Researcher: The target is a PqqD family protein, with this sequence: MSKVVDITDKLNFEESPKLVIRGELYTVNDSAEAMLKMMAYFDDQPTAKTVVEVYEILFSEEDRNRINALKLNFQDLTTIIKAAMDLVRGADDDEESPS

The starting design is a nanobody: QVQLQESGGGLVQAGGSLRLSCAASAALDGYFIMGWYRQAPGKERAAAAAAAINGDTAAADSVKGRFTISRDNAKNTVYLQMNSLKPEDTAVYYCAAFDLLDLPLSYWGQGTQVTVSS

This is the structural model for those sequences.
């Protein structure tokens, strides 16, 4: 028998976290590759550019188009990003938790 | 305030290996992204590897396949296994952890020198 081992059942294929905004779901990119990309922008105090760069990493282009259509102000965008990062940090898998 | 302490740096010949360790002074359980940056002489500091709490890891393209990050949450420690080292890997390596609750709060180690001789 070849030395191939299928470890699919030993892996945790958890779905990415989702935010709900006005009843719609938006998927947050919680991959380590997204984390690595964001680390390039975690240098100093956040600027408007930092917020935009993190936003573009955390959400797919499709989801960003839907969020952008809400015509939110900068503070609202920052709130969405913070909620997304809270999900990434606290991806505890059990249930949605209001915070 | 969390303090990060790097160890394991030093002088190594090209093709060799080193294992860096980064110990945290307090629990960084599931709330922080932990990673390694490096800064080569005359270059800007760049992210080299990241470990997410879910066990997923990533490394920069320049070190992919050669560097492996791992995270031991029970020991509050992050490791960077560096194999097949090249002279261009010569840099100060910094461990960092990020508190996503208070953006952009970050914790940095003092750095450990890695020197790869040809």
């Amino acid at each position: 028998m070849s030395k191939v081992v299928d470890i699919t059942d030993k892996l945790n294929f958890e779905e990415s976290p989702k935010l709900v905004i006005r009843g719609e779901l938006y998927t947050v990119n919680d991959s380590a590759e997204a984390m690595l990309k964001m680390m390039a922008y975690f240098d100093d105090q956040p600027t408007a550019k930092t917020v935009v760069e993190v936003y573009e990493i955390l959400f797919s282009e499709e989801d960003r188009n839907r969020i952008n259509a809400l015509k939110l102000n900068f503070q609202d965008l920052t709130t969405i990003i913070k909620a997304a990062m809270d999900l990434v940090r606290g991806a505890d898998d059990d249930e949605e938790s209001p915070s | 305030q969390v303090q990060l302490q790097e160890s394991g740096g030093g002088l190594v010949q090209a093709g060799g290996s080193l294992r860096l360790s980064c110990a945290a002074s307090a629990a960084l359980d599931g709330y922080f992204i932990m990673g390694w940056y490096r800064q080569a002489p005359g270059k800007e500091r760049a992210a080299a590897a990241a470990a997410a709490i879910n066990g997923d890891t990533a490394a920069a393209d320049s070190v992919k396949g050669r560097f492996t990050i791992s995270r031991d949450n029970a020991k509050n420690t992050v490791y960077l296994q560096m194999n097949s080292l090249k002279p261009e890997d010569t840099a100060v390596y910094y461990c960092a952890a990020f508190d996503l609750l208070d953006l952009p709060l970050s914790y940095w180690g003092q750095g450990t020198q890695v020197t790869v001789s040809s």

How does it sit on the target?

Modeller: All structures and outcomes here are computed rather than measured, so real binding may differ. Numbering runs sequentially along each chain, not by an antibody scheme.

The binder's CDR2 lies against the target helix carrying Ala32, Met35 and Leu36, and Ile33 of CDR1 also meets that methionine. In the framework, Tyr37 and Ala47 contact target Met39, the tyrosine hydrogen-bonding to its backbone, while Arg45 forms a salt bridge with target Asp43. CDR3 spreads Phe98, Leu100, Leu101 and Leu103 over a largely hydrophobic surface around target Phe42 and Met85.

Researcher: Is the Pro104Arg candidate a better binder than the starting design?

Modeller: Yes, it is predicted to be better, and it becomes the working design. In CDR3, the proline rests against target Gln45, whereas arginine contacts target Asp44 and Pro46 and hydrogen-bonds to the Asp44 backbone. Binder Arg45 also gains a hydrogen bond to the backbone of target Phe42. A flexible, positive side chain plausibly suits this acidic loop.

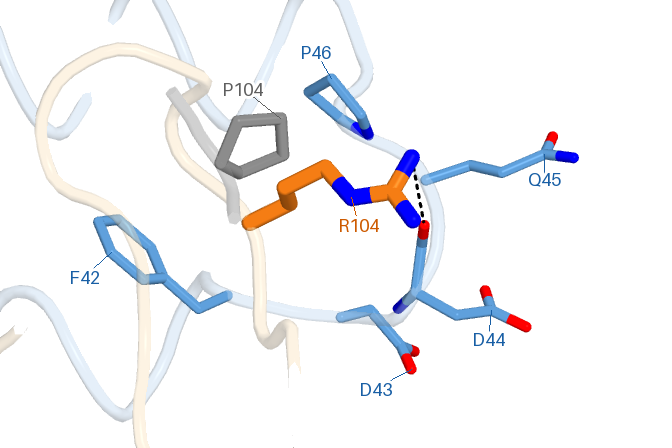
Pro104Arg beside target Asp44, Gln45 and Pro46, with the old side chain gray, the new one orange and target residues blue. These views use one predicted model apiece and draw its polar contacts as dashes; the discussion ignores those that don't recur across predictions.

Researcher: Is Leu103Val a stronger or weaker binder than the working design?

Modeller: Much weaker, by prediction. Leu103 in CDR3 nestles against target Phe42 and Val54, and with valine the binder cannot be placed reliably. The shorter, beta-branched side chain may fail to reach that hydrophobic patch.

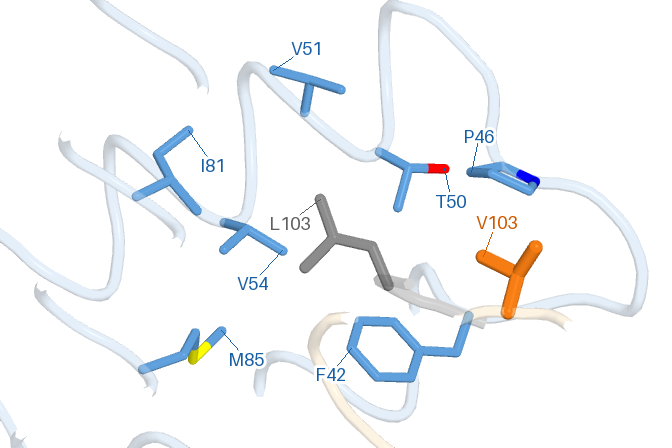
Leu103Val laid onto the earlier pose, near target Phe42, Val54 and Met85.

Researcher: Could Phe98Leu weaken the interaction?

Modeller: Unlikely; predicted binding stays similar, and Phe98 is kept. Its ring touches target Met39 and Phe42, while leucine retains only Phe42. The binder shifts, bringing its Phe32 against target Met35, Met38 and Met85, which may offset the loss.

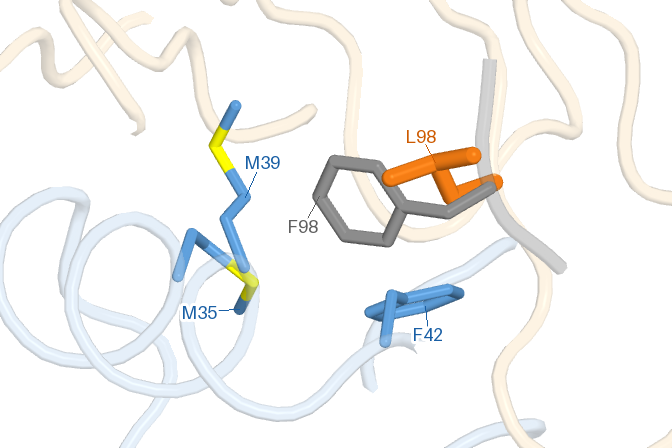
Phe98Leu with target Met35, Met39 and Phe42.

Researcher: What is your verdict on Arg104Phe: a help, a hindrance or neither?

Modeller: A hindrance to modelled binding. Phenylalanine finds target Pro46, Thr50, Val51 and Val54 but gives up the hydrogen bond to Asp44. Binder Arg45 and Leu105 also lose their hydrogen bonds to that loop's backbone. The added hydrophobic contact apparently cannot replace these polar links.

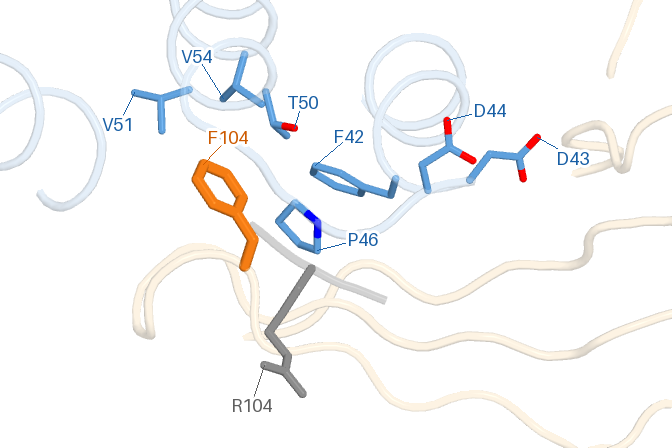
Arg104Phe among target Asp44, Pro46, Thr50, Val51 and Val54.

Researcher: Tell me what Asn54Asp+Phe98Tyr does to affinity.

Modeller: It sharply lowers predicted affinity, leaving no dependable pose. Beforehand, Asn54 in CDR2 grazes target Asp30, and binder Phe98 sits against target Met39 and Phe42. The new aspartate might repel Asp30, or the tyrosine hydroxyl might be costly to bury, but the two effects cannot be separated.

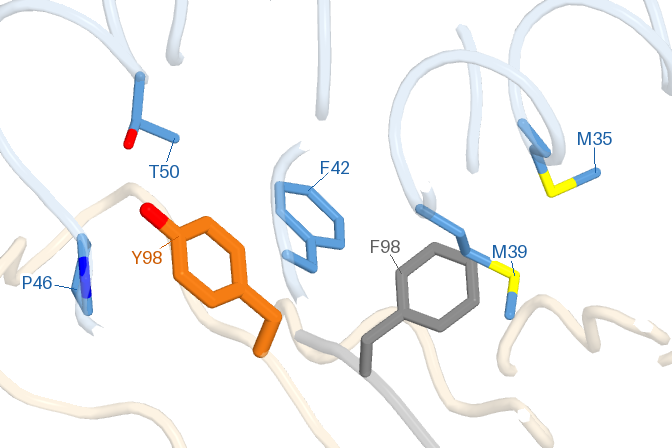
Phe98Tyr near target Met35, Met39 and Phe42.

Researcher: Does Asp99Arg+Leu105Pro make a better binder than the working design?

Modeller: No, it is expected to be poorer. Binder Leu105 contacts target Phe42 and Asp43, with a backbone-to-backbone hydrogen bond to the latter. Proline, which lacks an amide hydrogen, only brushes Phe42, and binder Leu103 takes over the bond to Asp43. At binder position 99, a faint contact with Phe42 disappears. Either mutation could contribute.

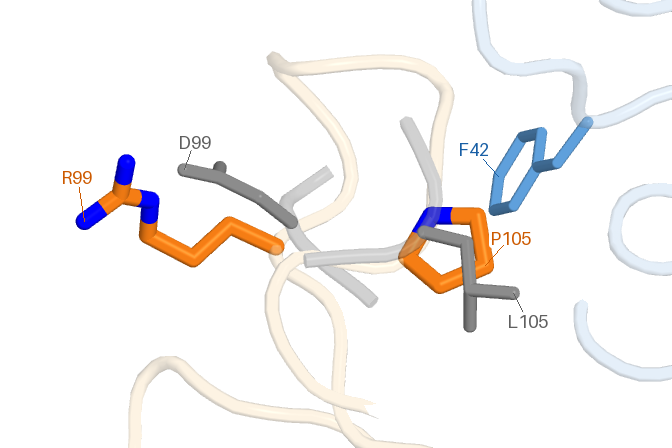
Asp99Arg+Leu105Pro near target Phe42, with the old binder laid onto the new pose.

Researcher: Is the Gly30Ser+Ala52Leu candidate stronger or weaker?

Modeller: Stronger in the prediction, so both mutations enter the working design. In CDR2, Ala52 touches only target Ala32, while leucine extends to Met35 too. Binder Phe32 also gains target Met35 and Val88. In CDR1, Gly30 skims target Arg89, and serine has no consistent partner. Fuller coverage of Met35 is a plausible explanation, though neither mutation is tested alone.

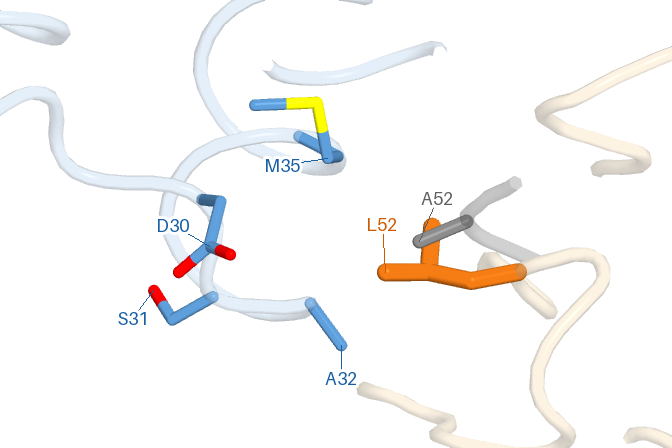
Ala52Leu beside target Ala32 and Met35.

Researcher: Could Leu100Tyr weaken the interaction?

Modeller: Yes, it is predicted to. Leu100 in CDR3 reaches target Phe42, Met85, Val88 and Arg89, but tyrosine keeps only Met85. Binder Leu103 also trades target Met85 for Ile81. A rigid ring with a polar tip seems to fit this surface less well than leucine.

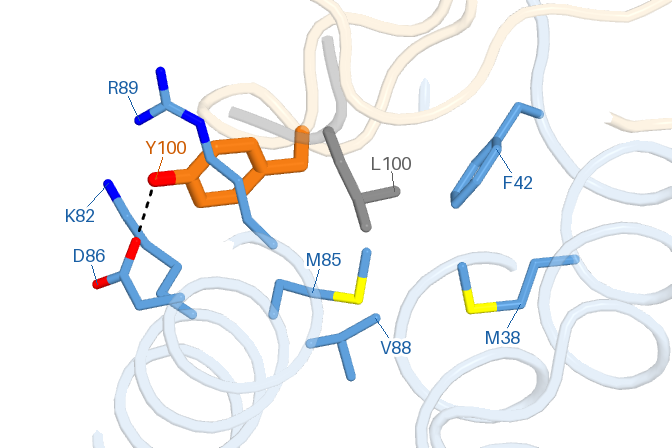
Leu100Tyr among target Phe42, Met85, Val88 and Arg89.

Researcher: Is Ile33Val+Asp56Asn a help, a hindrance or neither?

Modeller: Neither, really, as computed, so the pair is not adopted. Either side chain at binder position 33 meets target Met35, and either at position 56 only grazes target Ala32. Binder Leu103 loses target Met85 without an evident net cost.

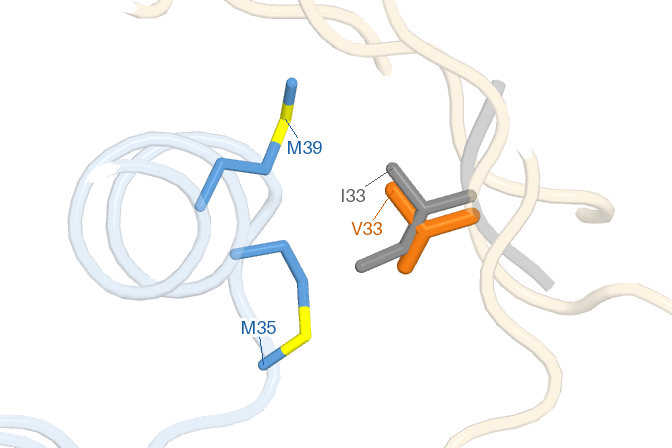
Ile33Val beside target Met35 and Met39.

Researcher: Tell me what Ile33Val+Asp102Glu does to affinity.

Modeller: It raises predicted affinity, and both mutations are carried forward. Binder Val33 keeps the contact with target Met35. In CDR3, Asp102 hardly reaches target Met85, whereas glutamate, one methylene longer, forms a salt bridge with target Lys82. Binder Leu101 gains target Met85 and Asp86, while Leu100 exchanges target Val88 and Arg89 for Met35. The salt bridge is a plausible contributor, but glutamate is not tested without the valine.

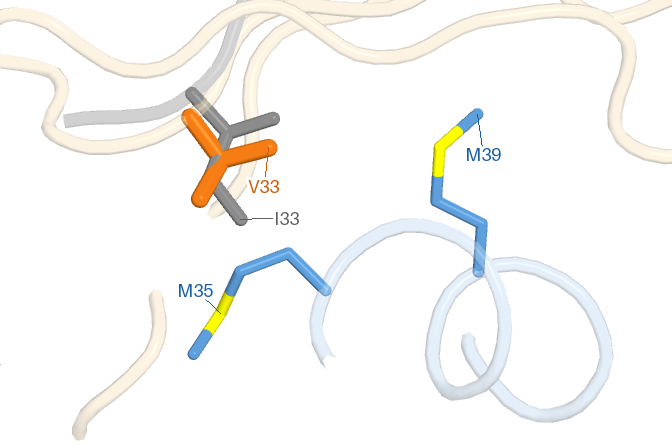
Ile33Val with target Met35 and Met39.

Researcher: Is the Leu105Phe version a better binder than the working design?

Modeller: No, it is predicted to be far poorer. Leucine lies against target Phe42 and Asp43 and bonds to the Asp43 backbone, while the phenylalanine candidate has no trustworthy placement. The larger ring may crowd a spot where the two backbones come close.

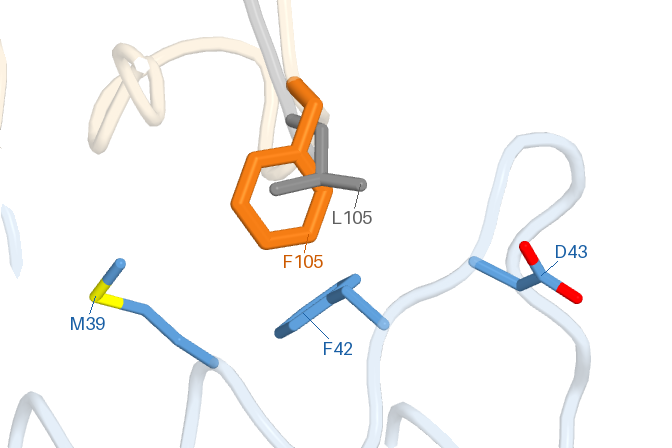
Leu105Phe near target Met39, Phe42 and Asp43.

Researcher: Is Leu52Phe+Ser106Asn stronger or weaker?

Modeller: Far weaker, as modelled. Phenylalanine touches target Ala32 and Met35 just as leucine does, and binder position 106 has no stable contact either way, so the direct contacts don't explain it. CDR1 does change: its Phe32 and Val33 leave target Met35, while its Ser30 and Tyr31 hydrogen-bond to target Arg89. The lost hydrophobic contact may outweigh those bonds.

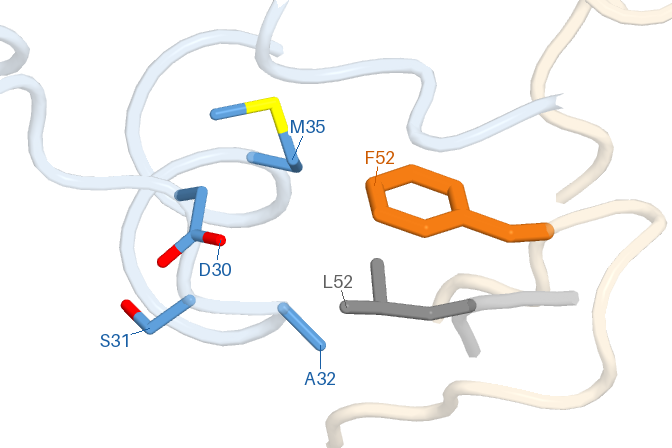
Leu52Phe beside target Ala32 and Met35.

Researcher: Could Glu102Asp+Arg104Pro weaken the interaction?

Modeller: Yes, a large weakening is expected. Restoring these starting residues removes the salt bridge to target Lys82 and the contact with target Asp44, and neither replacement finds a lasting partner. Salt bridges appear elsewhere, but binder Asp61 also approaches the like-charged target Glu33. The result fits the idea that CDR3 benefits from charged side chains with enough reach.

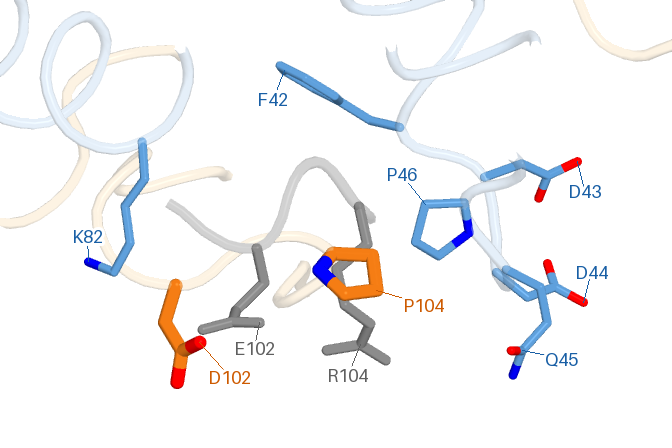
Glu102Asp+Arg104Pro with target Asp44, Pro46 and Lys82.

Researcher: What is your verdict on Leu52Trp+Ala59Asn: help, hindrance or neither?

Modeller: A major hindrance to predicted binding. Tryptophan keeps target Met35 but swaps Ala32 for Arg89, while binder position 59 remains at the fringe of target Leu36. Binder Phe32 loses target Met35 and Val88, and binder Ala50 loses Leu36. The bulky ring may displace its neighbours, although the asparagine could share responsibility.

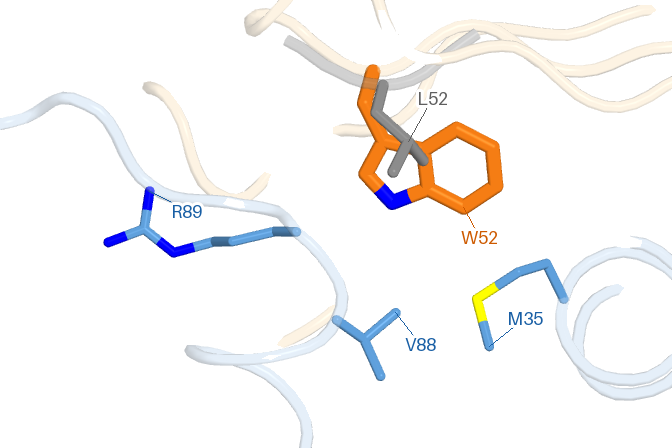
Leu52Trp near target Met35, Val88 and Arg89, with the old binder laid onto the new pose.

Researcher: Tell me what Phe32Val+Arg104Lys does to affinity.

Modeller: It leaves predicted affinity about unchanged, and the working design stays. Binder Phe32 spans target Met35, Val88 and Arg89, while valine reaches only Arg89. Lysine preserves the positive charge beside target Asp44 and adds Pro46. New salt bridges, from binder Arg45 to target Asp43 and binder Lys64 to target Glu33, may compensate for the reduced packing.

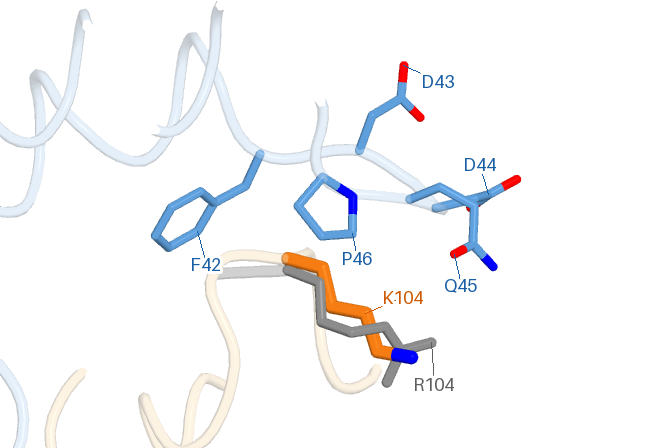
Arg104Lys beside target Asp43, Asp44 and Pro46.

Researcher: Is Phe32Tyr a better binder than the working design?

Modeller: No, they are predicted to be on par, so phenylalanine remains. Tyrosine holds on to target Val88 and Arg89 but lets go of Met35. Other binder residues still cover that methionine, which may explain the tolerance.

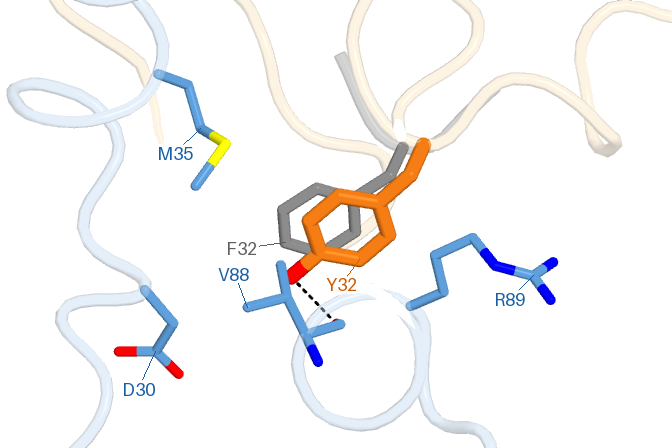
Phe32Tyr with target Met35, Val88 and Arg89.

Researcher: Which design comes out best overall?

Modeller: The one carrying Gly30Ser+Ile33Val+Ala52Leu+Asp102Glu+Pro104Arg. It is predicted to bind far better than the start, with a confidently modelled interface.

Its sequence is: QVQLQESGGGLVQAGGSLRLSCAASAALDSYFVMGWYRQAPGKERAAAAAALINGDTAAADSVKGRFTISRDNAKNTVYLQMNSLKPEDTAVYYCAAFDLLELRLSYWGQGTQVTVSS

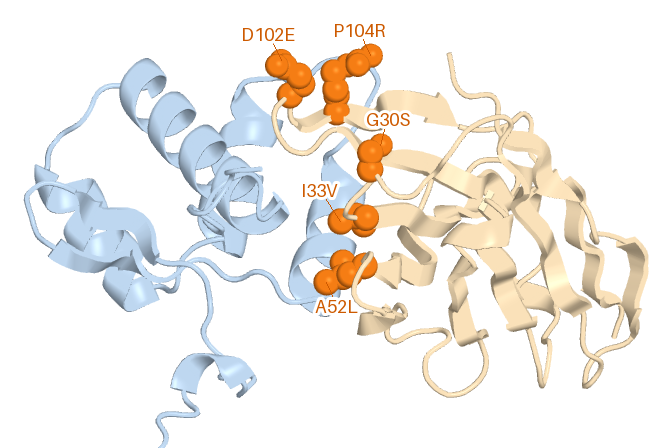
The final complex, with the target pale blue, the binder pale orange and side chains that differ from the start as orange spheres.

Researcher: What does this target want from a binder?

Modeller: The predictions favor well-fitted hydrophobic cover over target Met35, Met39, Phe42 and Met85. CDR3 supplies much of it through Phe98 and leucines 100, 101, 103 and 105, while binder Phe32, Val33 and Leu52 gather around Met35.

Around that surface, they favor polar contacts: glutamate at binder position 102 reaching target Lys82, and a long positive side chain at 104, arginine or possibly lysine, beside target Asp44. Binder Tyr37, Arg45 and Leu105 hydrogen-bond to the target backbone at Met39, Phe42 and Asp43, respectively.

The binder appears to tolerate tyrosine at 32 and leucine at 98. The predictions argue against shortening Leu103 to valine, or putting tyrosine at 100 or phenylalanine at 104 or 105. Large rings at 52, tyrosine at 98 and proline at 105 also look best avoided, though that evidence comes only from paired mutations.